User: Which surface of this tail fiber assembly protein from Enterobacterales does the nanobody cover?

Target: MKYCALNNGFYRDTTPDDKIPGNVVHISDDEGKRILDSQINGRIQPGDDGFPVLVPYPELTKDERQERAEQKRRSLKSVADTEIEWRQYAVERGKATEEEAAALIAWQDYRLDLMRVDTSKPVWPTPPGEQAS

Starting nanobody: QVQLQESGGGLVQPGGSLRLSCIASGRDFEKLSVGWFRQVPGKERTFVSGINKSGIITYYVNSVKGRFTISRDRAKNTVYLQMNSLKPEDTAVYYCAAIDKGGSPKYWGQGTQVTVSS

Predicted starting complex, target first:
């Protein structure tokens, strides 16, 4: 198996070198298969010697994970605010169904729990209507 | 499961007061929100007041605001509706309901009659 560092490309030994855009290194078919099969664990890229290497995918930083959790909380709060607003209006005017009034109280409890989530170690409450019946 | 019993209904003159109780049997009542509903014969049952599981958040229909007060005693598994300045239009059967985590009024009491008349 041939590898071209210029384009990060793997080729069969039978592929003519004039069809490959740069210099090649030779790797055994077993080693090439082993590297290609490992792509679920990282990116394949050229090493300094022109041979292919597997580089792990970057993990999110602690700050990036917390920022994503804060974004999720804002999004979930926006949904809860919508579900509360129209139900509260209906309840106050005596126009809510039994189900609408009960759901208002549950959405308010959900929103309270949501605002208390520790976004550095989030445990998300389940919204109303998503509970097992 | 949870079983509910209302009490404290009766006959009262306009301007009078009553205190309704919703007493729960069974475990986990303290984890449920509670609503009071009322029904006039021939009409649908309508919401009156609600209280969340912690007791911090309360709701009222506008027609009872300032007259009715909902509260709960978590140690006694009881929710109260204090009804002051009662009017003839408050005449109804009053029901309490326990609200599950999904937001459904799943458990109902049998009701207690409140009659406001001269």
């Amino acid at each position: 198996m041939k590898y071209c560092a210029l384009n990060n490309g793997f080729y069969r030994d039978t592929t003519p070198d004039d069809k490959i855009p740069g210099n090649v290194v030779h790797i055994s078919d077993d080693e090439g298969k082993r590297i290609l099969d490992s792509q679920i664990n990282g990116r394949i890229q050229p090493g300094d010697d022109g041979f292919p290497v597997l580089v792990p995918y970057p993990e999110l930083t602690k700050d990036e994970r917390q920022e994503r959790a804060e974004q999720k909380r804002r999004s979930l709060k926006s949904v809860a605010d919508t579900e509360i607003e129209w139900r509260q209006y209906a309840v106050e005017r005596g126009k809510a169904t039994e189900e609408e009034a009960a759901a208002l109280i549950a959405w308010q409890d959900y929103r309270l729990d949501l605002m208390r989530v520790d976004t550095s170690k989030p445990v998300w409450p389940t919204p109303p209507g998503e509970q097992a019946s | 499961q949870v079983q509910l019993q209302e009490s404290g209904g009766g006959l009262v003159q306009p301007g009078g007061s009553l205190r309704l109780s919703c007493i729960a049997s069974g475990r986990d009542f303290e984890k449920l929100s509670v609503g009071w509903f009322r029904q006039v014969p021939g009409k649908e049952r309508t919401f009156v007041s609600g209280i969340n599981k912690s007791g911090i958040i309360t709701y009222y229909v506008n027609s009872v605001k300032g007259r009715f007060t909902i509260s709960r005693d978590r140690a006694k598994n009881t929710v109260y509706l204090q009804m002051n300045s009662l009017k003839p239009e408050d005449t109804a059967v009053y029901y309490c309901a326990a609200i599950d985590k999904g937001g459904s009024p799943k458990y109902w009491g049998q009701g207690t009659q409140v009659t406001v008349s001269s």

Expert: A mostly helical face, where the target's Ala102, Leu104 and Ile105 form a nonpolar patch flanked by acidic Glu92, Glu98, Asp109 and Asp113. The binder meets it with its CDR loops and framework. Numbering runs sequentially along each chain, without an antibody scheme. Structures and outcomes alike are computed, not measured, so each change in binding is a prediction about that variant's interface.

User: Where does P105Y stand relative to the starting design?

Expert: Far behind, by prediction. The binder's Pro105, in CDR3, rests against the target's Glu98 and Ala102. With tyrosine, no reliable arrangement of the complex emerges. The large ring may not fit so close to the helix. The starting design remains the incumbent, the best so far.

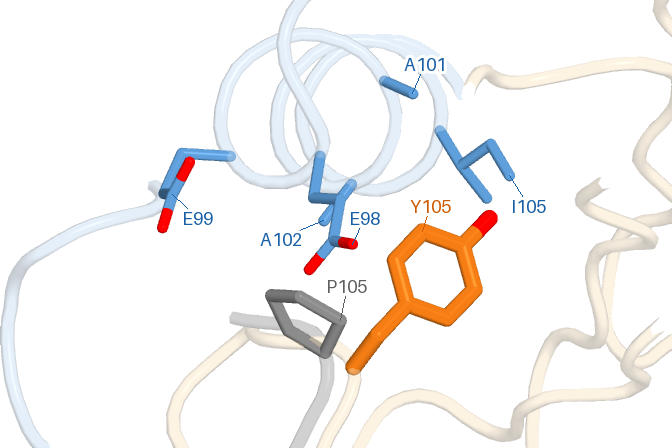
P105Y beside the target's Glu98, Ala102 and Ile105, with the old side chain gray, the new one orange and target residues blue. These views use one predicted model apiece and draw its polar contacts as dashes; the description keeps to bonds found in a majority of the models.

User: Does binding get better or worse with Y59W?

Expert: Better, the prediction says. In CDR2, Tyr59 touches the target's Gln88, Leu104, Ile105 and Gln108, hydrogen bonding to the last. Tryptophan gives up that bond and Gln88 but lies against the other three. Elsewhere, the binder's Ser33 leaves target Ile105, and its Pro105 leaves Glu98. Those losses do not explain a gain, though a more hydrophobic side chain may suit the patch. Y59W is carried forward.

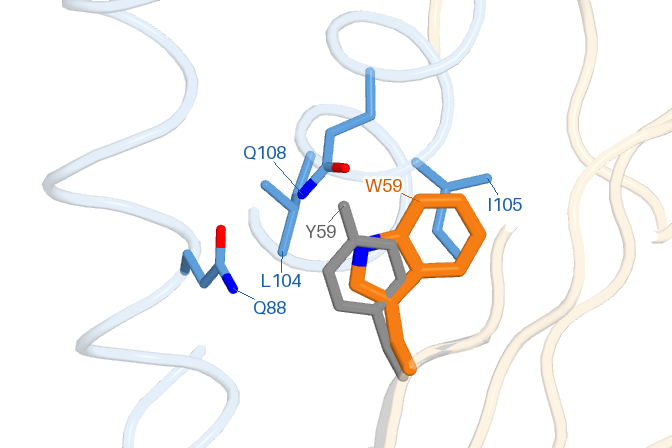
Y59W with the target's Gln88, Leu104, Ile105 and Gln108.

User: Does G102N bind more tightly or more loosely than the incumbent?

Expert: Neither; it is predicted to bind about as well. Gly102 in CDR3 hydrogen bonds to the target's Gly129, backbone to backbone, which asparagine does too. The binder's Lys101 loses touch with target Gln131 at no apparent cost. Glycine stays.

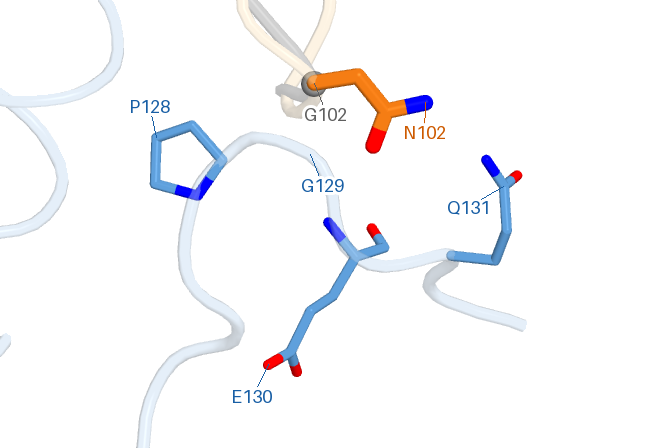
G102N near the target's Pro128, Gly129 and Gln131.

User: What does I99R do to complex formation?

Expert: It is predicted to disfavor it strongly. The binder's Ile99, in CDR3, sits on the target's Ala102 and Ile105, and the arginine variant finds no dependable placement. A long, charged side chain probably suits that nonpolar spot poorly. Isoleucine stays.

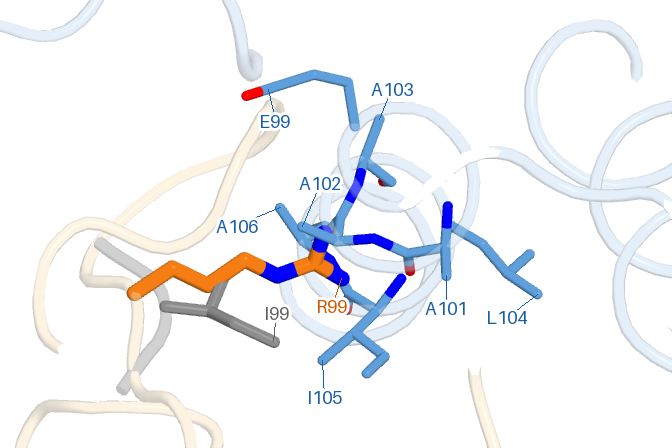
I99R, laid onto the earlier design's pose, near the target's Ala102 and Ile105.

User: Is I99L deleterious to binding?

Expert: Yes, severely so in the prediction, and it is dropped. Leucine matches isoleucine in size and is similarly hydrophobic, yet the fit against the target's Ala102 and Ile105 gives way to an uncertain pose. Shape may matter, since isoleucine branches nearer the backbone.

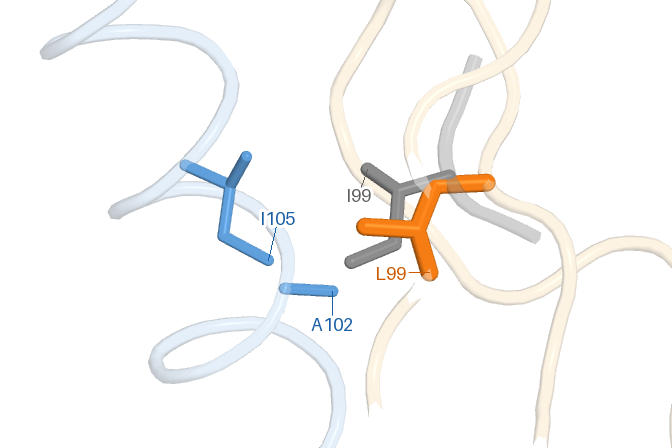
I99L with the target's Ala102 and Ile105.

User: Where does W59F/G102S stand against the incumbent?

Expert: Ahead, as modelled. Phenylalanine covers the target's Leu104, Ile105 and Gln108 as tryptophan does, and serine keeps the backbone bond to target Gly129. The unchanged contacts do not account for the gain, and neither substitution can be credited alone. Both join the incumbent.

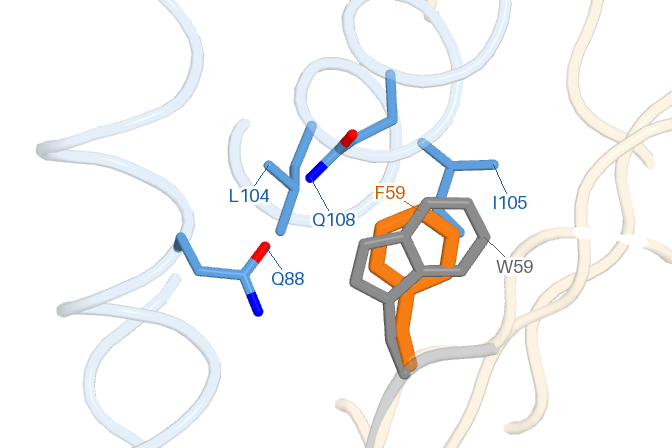
W59F with the target's Leu104, Ile105 and Gln108.

User: Is binding better or worse with S54R?

Expert: Most likely neither, by prediction. Ser54 in CDR2 only grazes the target's Leu112. Arginine forms salt bridges with target Asp109 and Asp113 but also approaches the positive Arg116, while the binder's Phe47 loses target Ile105. These effects may cancel. Serine stays.

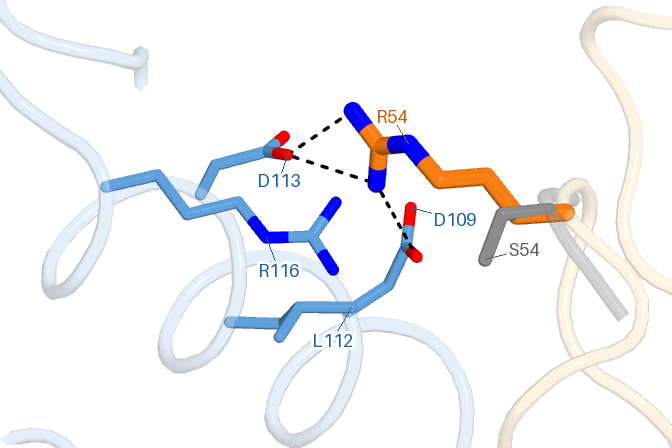
S54R among the target's Asp109, Leu112, Asp113 and Arg116.

User: Does I99Q/G103K bind more tightly or more loosely?

Expert: Much more loosely, the prediction indicates. Gln99 keeps isoleucine's contact with the target's Ala102 and adds a hydrogen bond to its backbone. Lys103, also in CDR3, trades glycine's backbone bond with target Ala103 for contacts with Ala103, Pro128 and Gly129. The backbone bond to Gly129 passes from the binder's Ser102 to Lys101, its Pro105 shifts from target Glu99 to Glu98, and its Phe47 leaves target Ile105. Losing isoleucine is a plausible cause, but the two substitutions are not separated. Neither is kept.

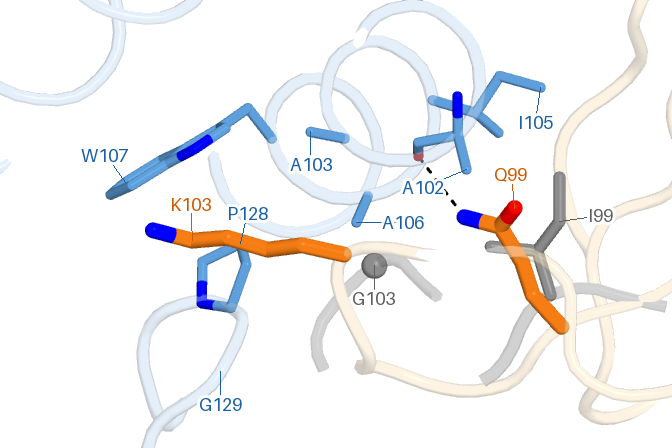
I99Q/G103K near the target's Ala102, Ala103, Pro128 and Gly129.

User: How does P105L affect complex formation?

Expert: It is predicted to favor it. In the incumbent, the binder's proline touches the target's Glu99 and Ala102; leucine touches Glu98 and Ala102. The binder's Gly103 loses its backbone bond to target Ala103, so that bond appears dispensable. A flexible, medium-sized hydrophobic side chain may settle against the helix where tyrosine cannot. P105L is carried forward.

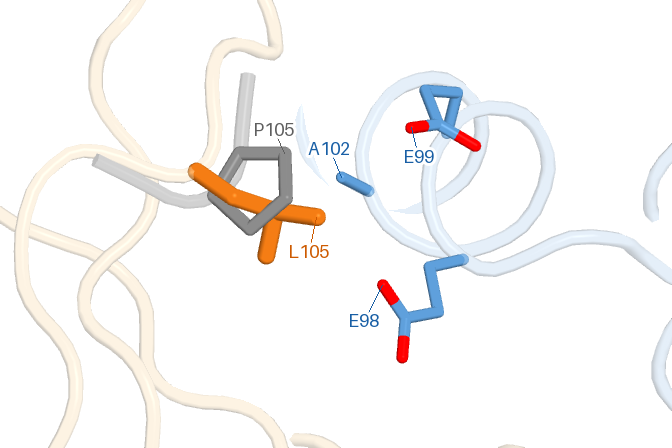
P105L with the target's Glu98, Glu99 and Ala102.

User: Is I56V/L105F deleterious?

Expert: Yes, it is expected to weaken binding. In CDR2, Ile56 leans on the target's Leu112, which the shorter valine hardly reaches. Phe105 contacts target Ala101 and Ala102 instead of Glu98 and Ala102. The binder's Arg45 also stops packing against Glu98, and its Lys53 loses the salt bridge to target Asp113. Trouble with a ring would echo P105Y, but either substitution could be responsible. The incumbent stands.

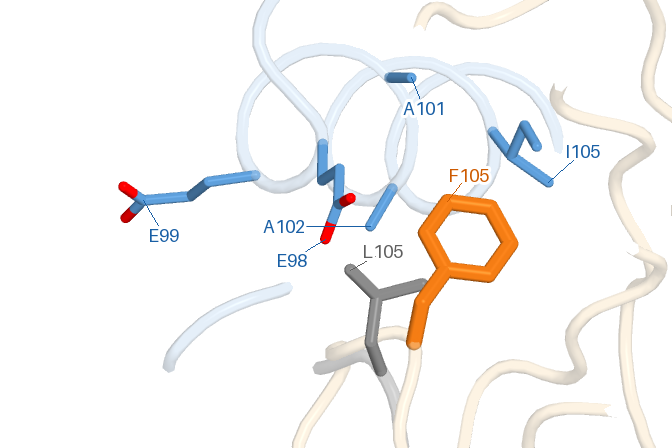
L105F near the target's Glu98, Ala101 and Ala102.

User: Where does N52D/S102D stand?

Expert: Behind the incumbent, as computed. Asn52 in CDR2 touches and hydrogen bonds to the target's Asp109; aspartate replaces that with two negative charges close together. Binder position 102 only brushes target Ala106, Pro128 and Gly129 with either residue, and the binder's Ile56 loses target Leu112. Repulsion at Asp109 is the likelier cause, though it is not isolated. Both are dropped.

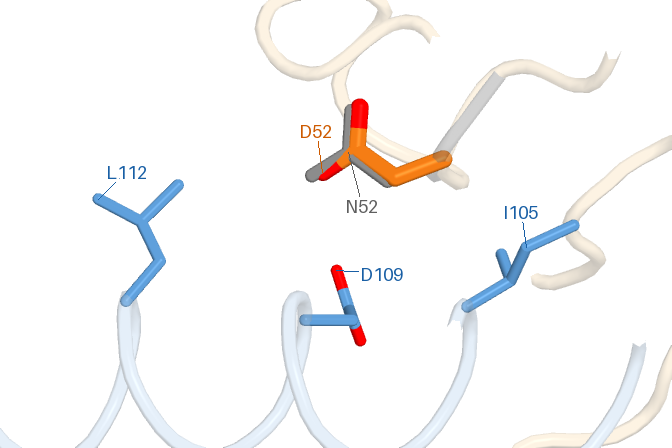
N52D with the target's Ile105, Asp109 and Leu112.

User: Does binding get better or worse with I99T?

Expert: Much worse, by prediction. Threonine branches like isoleucine but is smaller and polar. It keeps the target's Ala102 and loses Ile105, which the binder's Phe47 also leaves and its Ser33 picks up. Branching alone seems insufficient without the nonpolar bulk. Isoleucine stays.

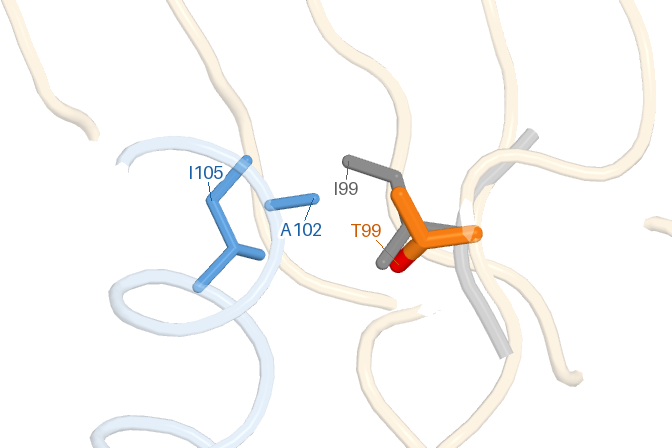
I99T with the target's Ala102 and Ile105.

User: Does I99E bind more tightly or more loosely?

Expert: Far more loosely, as modelled, with no trustworthy structure for the complex. Glutamate would put a charge where isoleucine meets the target's Ala102 and Ile105, on an already acidic face. Since arginine also fares badly, the sign of the charge is probably not the main problem. The incumbent is unchanged.

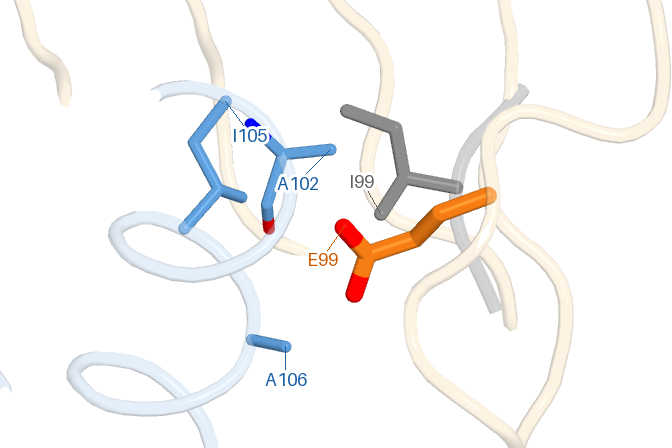
I99E, laid onto the earlier design's pose, near the target's Ala102, Ile105 and Ala106.

User: What does F59I/D100L do to complex formation?

Expert: It is predicted to leave it about the same. Ile59 holds phenylalanine's contacts with the target's Leu104 and Ile105 but misses Gln108. Position 100 in CDR3 only skims target Ala106, as aspartate or leucine. Neither substitution is adopted.

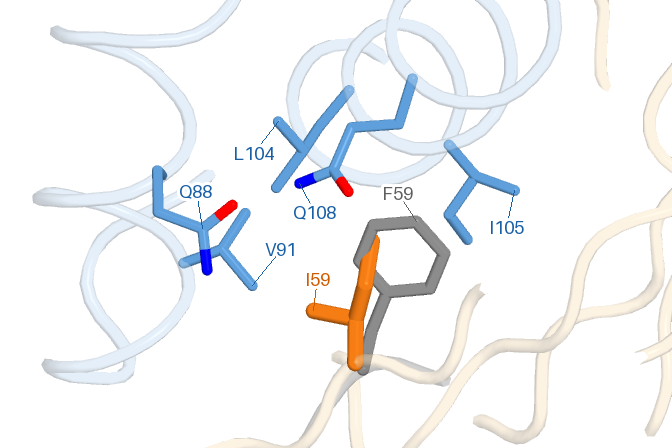
F59I, from the double variant, with the target's Leu104, Ile105 and Gln108.

User: Is F59I alone deleterious?

Expert: No, it is predicted to be neutral. Here isoleucine reaches the target's Leu104, Ile105 and Gln108, just as phenylalanine does, so an aromatic ring seems unnecessary. The binder's Ile99 loses target Ile105 without penalty, suggesting that this contact alone does not explain its importance. Phenylalanine stays.

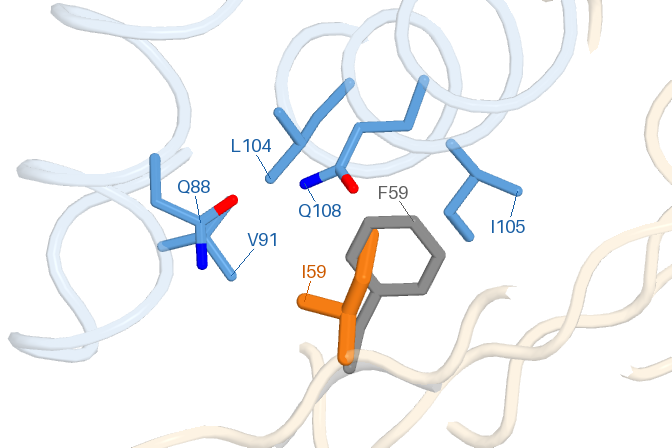
F59I alone, with the target's Leu104, Ile105 and Gln108.

User: Where does D100Y stand?

Expert: Level with the incumbent, by prediction. Tyrosine, like aspartate, makes only glancing contact with the target's Ala106, so this side chain probably contributes little to the interface. Aspartate stays.

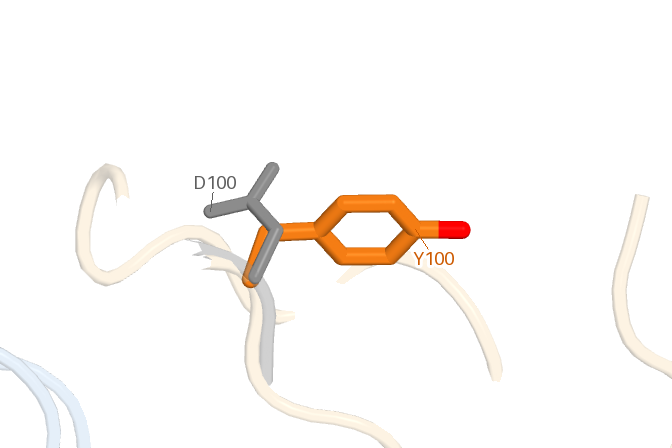
D100Y, with no target residue close enough to be drawn.

User: Which design is best overall, and what does this target want?

Expert: The best carries Y59F/G102S/P105L. It has a confidently modelled interface and is predicted to bind far better than the start.

Final nanobody: QVQLQESGGGLVQPGGSLRLSCIASGRDFEKLSVGWFRQVPGKERTFVSGINKSGIITFYVNSVKGRFTISRDRAKNTVYLQMNSLKPEDTAVYYCAAIDKSGSLKYWGQGTQVTVSS

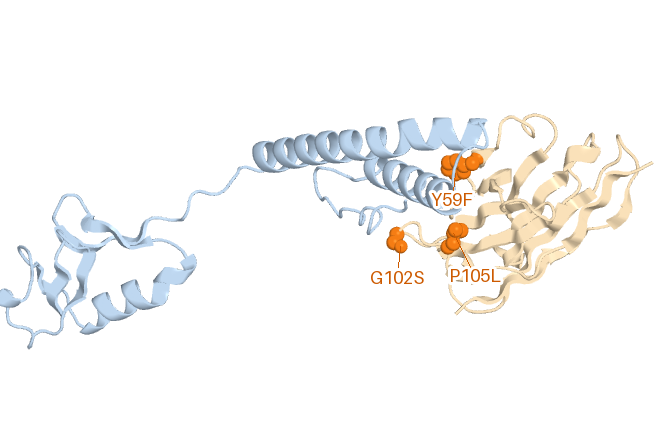
The final complex, with the target pale blue, the binder pale orange and side chains that differ from the start as orange spheres.

The predictions favor nonpolar side chains of particular shapes on the central helix. At binder position 99, over the target's Ala102 and Ile105, they favor isoleucine above everything tried, even leucine. At 105 they favor leucine against target Glu98 and Ala102. At 59, over target Leu104, Ile105 and Gln108, phenylalanine and isoleucine serve about equally. Binder position 100 is tolerant, and arginine at 54 brings no net gain.

Around that core, the best design keeps the binder's Asn52 and Lys53 facing target Asp109, Lys53 also reaching Asp113, and Ile56 and Ile57 on target Leu112. Its framework is untested but makes extensive contact: Phe37, Arg45 and Trp108 meet the target's Glu98, Phe47 covers its Val91, Ala101 and Ile105, and Asn62 and Lys65 engage its Glu92. The predictions argue against replacing the binder's Ile99, against aromatic rings at its position 105 and, more tentatively, against a negative charge at its position 52.